Target: plasmid pRiA4b ORF-3 family protein, from Actinomycetota.

Target sequence: MPNYLDVEVSLDQVIPRIWRRFLLRDRATFLDLHQAIQDACGWERSHLFAFRDAKGAVIAGMPDDFGFGSPDPDAGKVRAGEYLKRNWSVAYEYDFGDSWEHTVELKEVVTEAEKFTRRILDGARAFPPEDCGGVPGYEDVVPVASGGEAAYHDTADLRAWCAGWDPDFFDLAAVGRQFDH

Starting minibinder sequence: ELEVEVEIRDGILTIRAREGDNEQVLTLDADDRAARDKAIQFFRPQFADLDEIRRALRAAYPLR

Predicted complex (target, then binder):
């Protein structure tokens, strides 16, 4: 019977918590985990990422072409489950310019008779709009989405840019239709 | 103190970062969606203050 990682990913430095919880096949690589996080939060996989240990060392990421020493371990070749079963959490940075830091926690390893690759379980709130400028940009987008004013952007421009985005929105069934397989 | 200049001209992103006598210059395709990621990746082993570089990059790339 297959084993699944019960994983909760939460965005750091943002209150109230923005998070997603899902099952992922225990043989998944860190690339599979990255892709699951992206799909669970509605981001577009358009930036680089890295997974880091508690000391900040990259344990899985994307190789670079600059040649400043050994490349980071390729996320497509490193299993996430082995690391998570030993350490219970890993840091995940997506978009090195906006520096979206996340805490990824292994909550449980579950055994299911049903065979699937991944399944969304729960979540709360909307992840920031992609490319909104990191936590400082998110702090402008939230007031504007609620009819208020931006502190750092032109309010009318930002309101048009993030039209239709709602900071409190999460629809489990809708996410499940595109996430589960 | 780290001084950073970012310019986008004719589709080329140029970043100049200087700390004391150490100056590093990087050019990238400004239309590469990962250009900012690659810039940070390049400078991360070279400078401690990546947030100044991030701030300069954000100022050069308006909302899309």
């Amino acid at each position: 019977m297959p084993n699944y990682l019960d994983v909760e990913v939460s965005l750091d430095q943002v209150i109230p918590r923005i998070w997603r919880r899902f099952l992922l096949r225990d043989r998944a690589t860190f690339l599979d985990l990255h892709q699951a996080i992206q799909d669970a939060c509605g981001w577009e996989r358009s930036h680089l990422f890295a997974f880091r240990d508690a000391k900040g060392a990259v344990i899985a990421g994307m190789p670079d072409d600059f040649g400043f020493g050994s490349p980071d371990p390729d996320a497509g070749k490193v299993r996430a489950g082995e690391y998570l079963k030993r350490n219970w959490s890993v840091a995940y940075e997506y978009d090195f310019g906006d520096s979206w830091e996340h805490t990824v926690e292994l909550k449980e390893v579950v055994t299911e008779a049903e065979k699937f690759t991944r399944r969304i379980l729960d979540g709360a709130r909307a992840f920031p709009p992609e490319d909104c400028g990191g936590v400082p940009g998110y702090e402008d987008v939230v007031p504007v989405a609620s009819g208020g004013e931006a502190a750092y952007h032109d309010t009318a421009d930002l309101r048009a840019w993030c039209a239709g985005w709602d900071p409190d929105f999460f629809d489990l069934a809708a996410v499940g239709r595109q996430f589960d397989h | 103190e780290l001084e950073v200049e970012v310019e986008i001209r004719d589709g080329i992103l140029t970043i100049r970062a200087r700390e004391g006598d150490n100056e590093q210059v990087l050019t990238l395709d400004a239309d590469d969606r990962a250009a900012r990621d690659k810039a940070i990746q390049f400078f991360r082993p070279q400078f401690a203050d990546l947030d100044e570089i991030r701030r300069a990059l954000r100022a050069a790339y308006p909302l899309r």

All structures and changes in binding described here were predicted by computer, not measured in the lab.

## Mutant 1: P45E

Of the starting design, which served as the first reference, and its P45E mutant, the better predicted binder was the reference. P45, in the binder's first helix, had rested against target F68, whereas glutamate only grazed the ring. Binder D37 also lost its hydrogen bond to the backbone of target L48. A charged side chain was probably a poor partner for this aromatic surface.

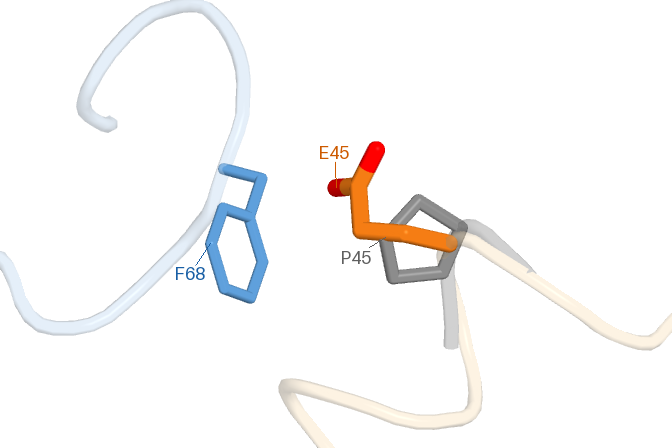
P45E beside target F68, with the old side chain in gray, the new one in orange and the target residue in blue. Only one of the repeated predictions is pictured each time, with dashes for its possible hydrogen bonds; the text follows the consensus of the predictions, so the two can differ.

## Mutant 2: L63E

L63E was predicted to make a worse binder. From the loop at the binder's C-terminus, leucine had nestled against target H153, L158 and W161. Glutamate found no lasting contact, and binder D37, R54 and R58 lost interactions too. This largely nonpolar patch presumably could not repay the cost of taking a carboxylate out of water.

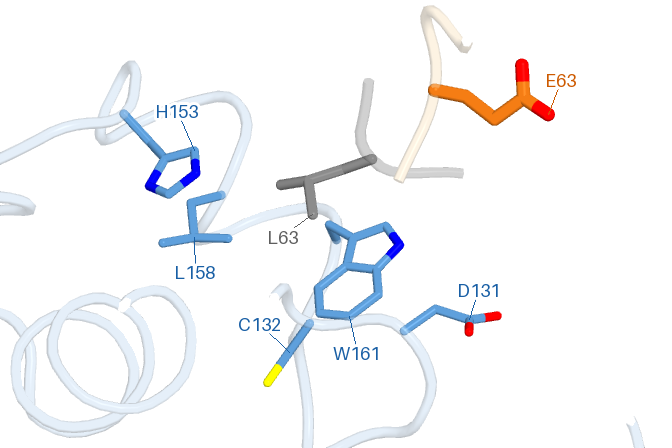
L63E with target D131, C132, H153, L158 and W161.

## Mutant 3: Q41S

In terms of predicted binding, Q41S was neither a gain nor a loss, and the reference stayed. Q41, in the binder's first helix, had hydrogen-bonded to the backbone of target M62 and leaned on D64. The shorter serine only brushed target L48, F66 and F96, and binder F42, P45 and R64 also shed contacts. Glutamine's interactions apparently contributed little overall.

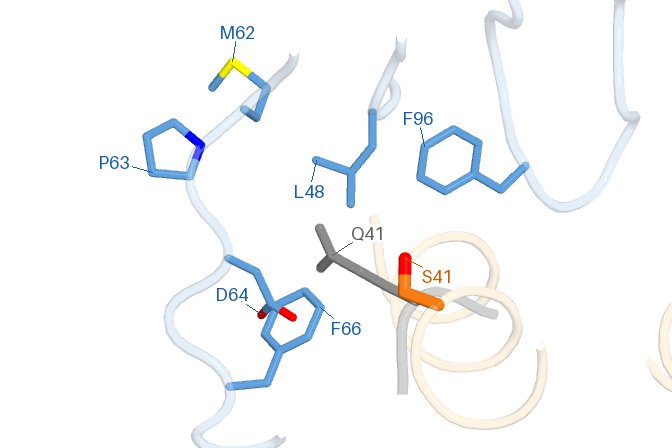
Q41S among target L48, M62, D64, F66 and F96.

## Mutant 4: Q46S

When Q46S was modeled, the stability of the complex was essentially unaffected, and the substitution was not kept. This first-helix glutamine had lain against target F68, a contact that serine did not maintain. Nearby, binder Q41 moved from target D64 to F66, while binder F42 and P45 lost packing. This part of the interface seemed to tolerate some rearrangement.

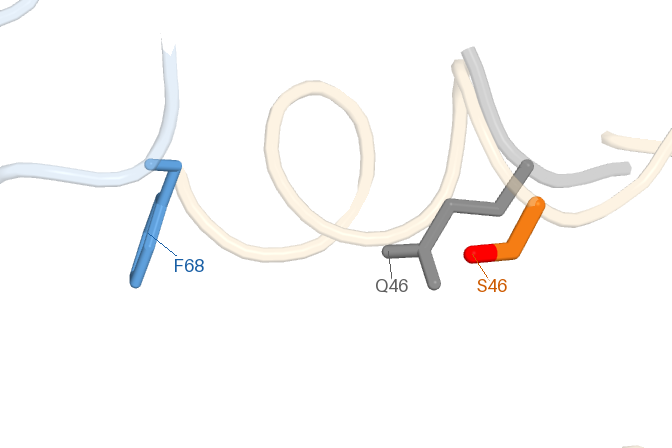
Q46S next to target F68.

## Mutant 5: R58T

Between the reference and R58T, the prediction favored the reference. From the binder's second helix, R58 had hydrogen-bonded to the backbone of target G97 and G133 and packed against the latter. Threonine held no steady contact, probably being too short to reach these glycines. A new salt bridge between binder R36 and target D98 did not make up the difference.

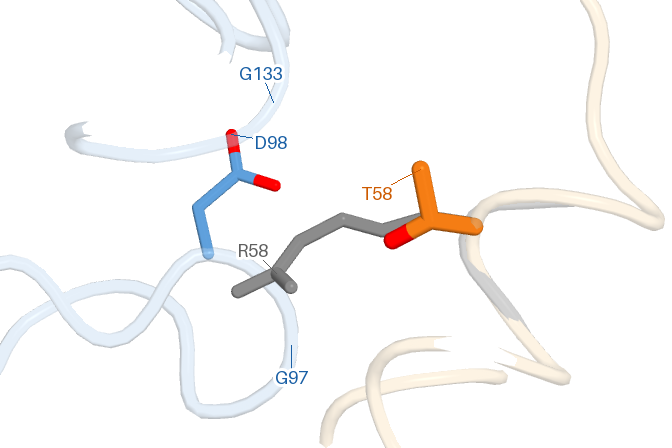
R58T with target G97, D98 and G133.

## Mutant 6: D37M

D37M came out as a far worse predicted binder. In the binder's first helix, D37 had hydrogen-bonded to target H47 and to the backbone of L48 and F96, fitting closely among them despite the like charge of target D95. The mutant could not be placed reliably on the target, so its contacts were unknown. Methionine, longer and nonpolar, probably could not replace this polar anchor.

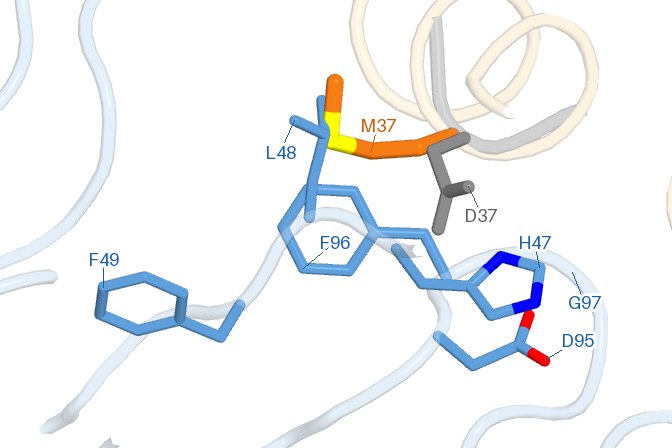
D37M laid onto the reference pose, with target H47, L48, D95 and F96.

## Mutant 7: Q41K

For predicted binding, Q41K was an improvement, and the mutant became the reference. In place of glutamine's contacts with target M62 and D64, lysine formed a salt bridge with target D72 and lay against F66 and F96. Binder L26 gained contact with target F68, while binder F42 and P45 lost some packing. Lysine plausibly offered what serine had not: a long hydrocarbon stem for the rings and a positive tip for the acid.

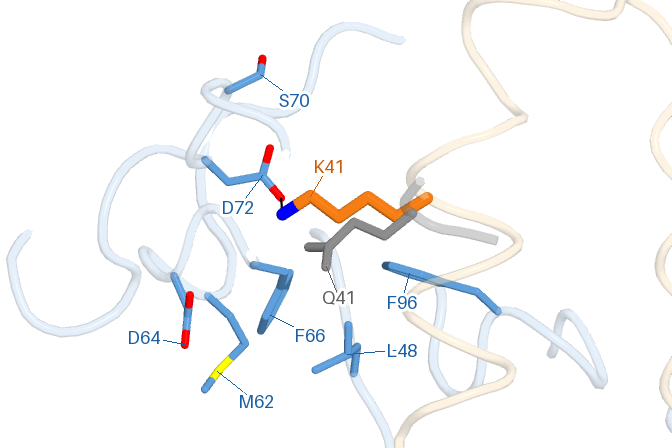
Q41K among target M62, D64, F66, D72 and F96.

## Mutant 8: R36K

Modeling R36K gave a more stable complex, and the substitution joined Q41K in the reference. The arginine, in the binder's first helix, had had no steady partner, but lysine made a salt bridge with target D98. Binder R58 also gained a hydrogen bond to that residue's backbone, and binder L63 reached target C132. Since the charge was unchanged, the benefit probably came from how it was positioned.

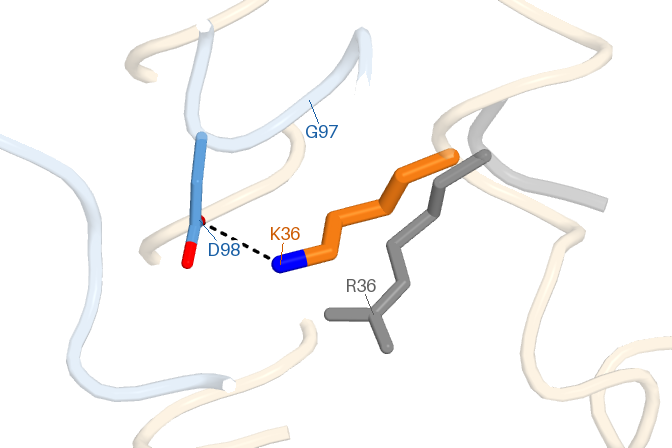
R36K with target G97 and D98.

## Mutant 9: L28Y, D37E, K38R, L63K

Of the reference and the mutant combining L28Y, D37E, K38R and L63K, the reference was by far the better predicted binder. In the first helix, E37 preserved aspartate's hydrogen bonds, and R38 kept target F66 while trading F68 for a salt bridge with D64. Y28, in the third strand, lost a faint contact with target F68. K63 let go of target C132, H153, L158 and W161, although binder R64 now lay against W161. The loss at position 63 echoed L63E and was a likely cause, but no substitution was tested separately.

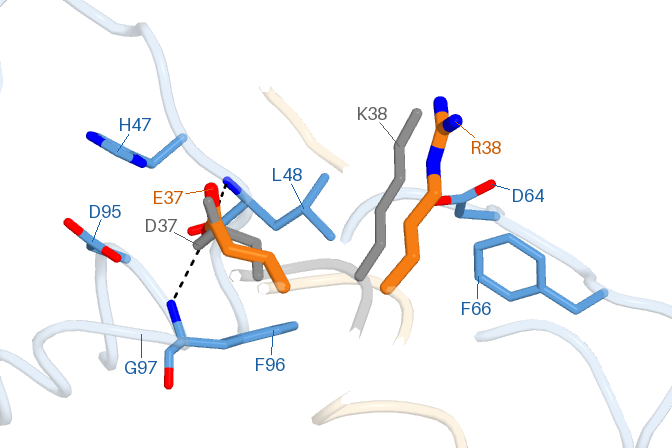
D37E and K38R with target H47, L48, D64, F66, D95 and F96.

## Mutant 10: R58Q

R58Q was predicted to bind far more weakly. In the reference, arginine had hydrogen-bonded to the backbone of target G97 and D98 and rested on G133. Glutamine managed only a hydrogen bond to D98. Binder K38 also lost target F68, and binder L63 lost C132. As with threonine, releasing the target's glycines may have loosened the hold of the second helix.

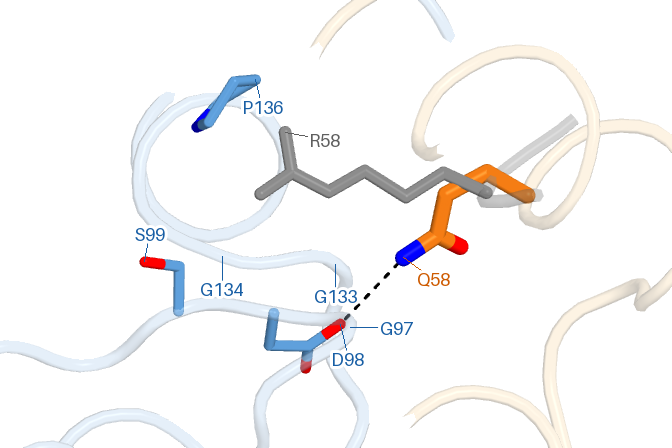
R58Q with target G97, D98, S99, G133, G134 and P136.

## Mutant 11: R54Y

In computed binding, R54Y was a step backward from the reference. R54, in the binder's second helix, had formed a salt bridge with target E93, hydrogen-bonded to the F96 backbone and touched S99. Tyrosine kept the backbone bond and settled against target G97, but had no charge for E93, which probably explained part of the decline. Packing on target F66 and F68 also thinned, while binder R33 gained a salt bridge with target E130.

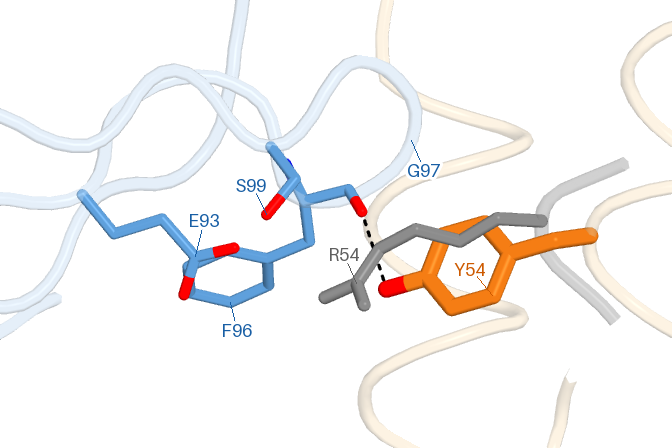
R54Y with target E93, F96, G97 and S99.

## Mutant 12: R58P

When R58P was modeled, the complex was greatly destabilized. Proline kept none of arginine's contacts with target G97, D98 and G133, and the binder shifted on the target. Binder K41 and F42 picked up contacts, but D37 lost its bond to the target L48 backbone, and binder L26 and K38 left target F68. Proline cannot donate a hydrogen bond and may also have distorted the second helix.

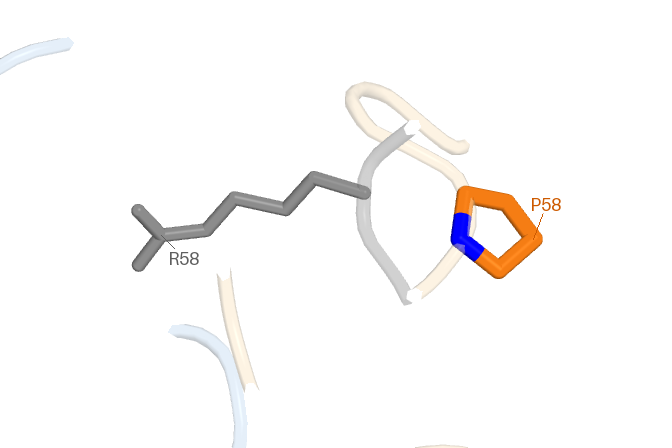
R58P with the reference binder laid onto the new pose and no target residue near enough to be drawn.

## Mutant 13: L28I, A34S, F42Y, A59V

Set against a mutant carrying L28I, A34S, F42Y and A59V, the reference remained the better predicted binder. Y42, in the first helix, met target F68 as phenylalanine had. The binder's loop residue S34 only skimmed target S46 and H47, while binder I28 and V59 made no sustained contact. Elsewhere, binder K38 and K41 lost aromatic packing, and R58 lost its bond to the target G97 backbone while gaining contact with P136. These indirect losses may have mattered, but could not be traced to any one substitution.

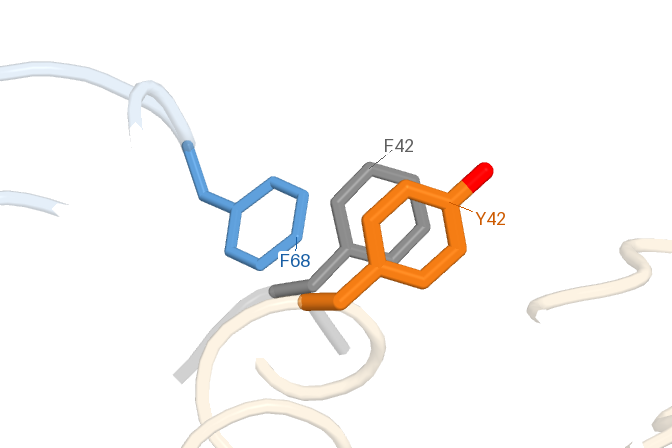
F42Y beside target F68.

## Mutant 14: R33M, I40V, A59M, L63V

Together, R33M, I40V, A59M and L63V gave a much poorer predicted binder. The binder's loop residue R33 had by now formed salt bridges with target E44 and D131 and a hydrogen bond with S46, whereas methionine merely grazed target S46 and H47. Binder V63 lost the whole patch around target W161. V40 still touched target F96, and position 59 stayed out of contact. The losses at binder positions 33 and 63 were the likeliest causes, though their shares could not be separated.

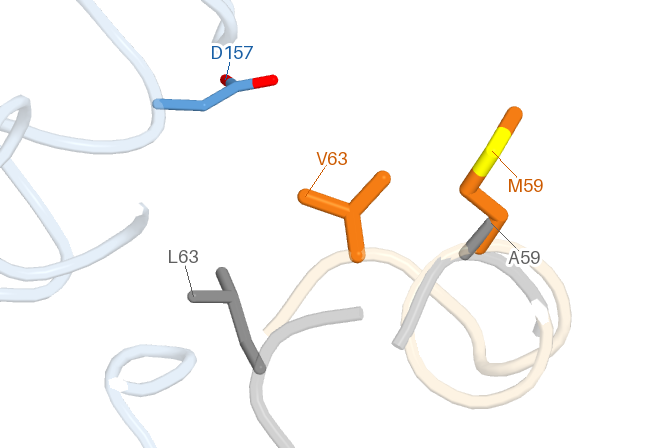
L63V and A59M with target D157, the reference binder laid onto the new pose.

## Mutant 15: L63I

In terms of expected binding, L63I was a setback. Isoleucine still sat against target H153, L158 and W161, and only the contact with C132 disappeared. So small a difference did not clearly explain the result. Branching close to the backbone, which isoleucine shares with valine, may have fitted the patch less well.

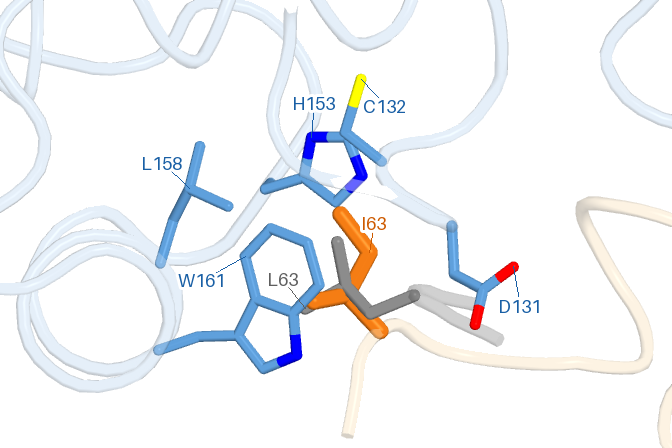
L63I with target C132, H153, L158 and W161.

## Mutant 16: I15V, A34L, R58Q, L63F

When I15V, A34L, R58Q and L63F were modeled together, the complex was stabilized, and this mutant became the reference. Binder L34 lay against target H47 and L48, where alanine had made no steady contact. F63 covered target H153, L158 and W161, though not C132, and its ring plausibly suited those aromatic neighbors. V15, in the binder's second strand, stayed out of contact.

Unlike in the single R58Q mutant, Q58 retained the bond to the target G97 backbone and the packing on G133, besides bonding to D98. Its effect therefore appeared to depend on context. The larger nonpolar side chains at 34 and 63 may have driven the gain, but neither was tested alone.

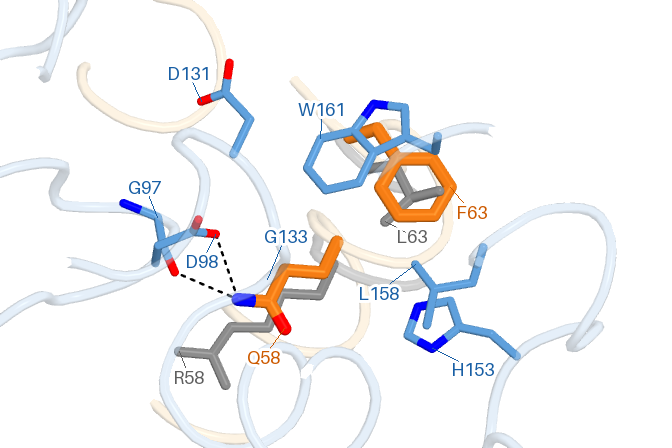
L63F and R58Q with target G97, D98, G133, H153, L158 and W161.

## What the predictions favored

Mutant 16 was the best design overall, carrying I15V, A34L, R36K, Q41K, R58Q and L63F. It was predicted to bind far better than the starting design, with a confidently modeled interface, although the salt bridge from binder K36 was no longer among its steady contacts.

Final sequence: ELEVEVEIRDGILTVRAREGDNEQVLTLDADDRLAKDKAIKFFRPQFADLDEIRRALQAAYPFR

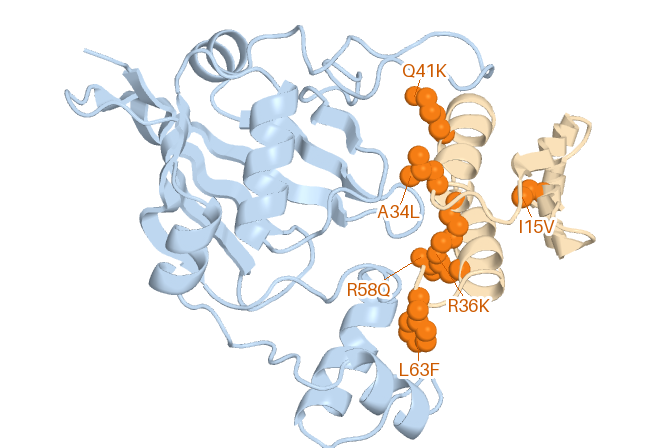
The final complex, with the target in pale blue, the binder in pale orange and side chains that differ from the start as orange spheres.

On the binder's first helix, the predictions favored a carboxylate at 37, bonding to target H47 and the L48 and F96 backbone, and a lysine at 41 that crossed target F66 and F96 to reach D72. Binder K38, I40 and F42 covered target F66, F96 and F68 respectively, and lysine did better than arginine at 36. Target E93 paired with binder R44 and R54, and the positive charge at 54 appeared worth keeping.

Binder position 58 did best with a long hydrogen-bond donor that reached target G97 and G133: arginine, or glutamine only within the final combination. Position 63 called for leucine or, in that same combination, phenylalanine against target H153, L158 and W161, while a leucine at binder position 34 added packing on target H47 and L48.

The predictions argued against methionine at 37, glutamate at 45, tyrosine at 54, and threonine, proline or a lone change to glutamine at 58. They also disfavored charged or beta-branched residues at 63, with direct evidence for glutamate and isoleucine and only evidence from combined substitutions for lysine and valine.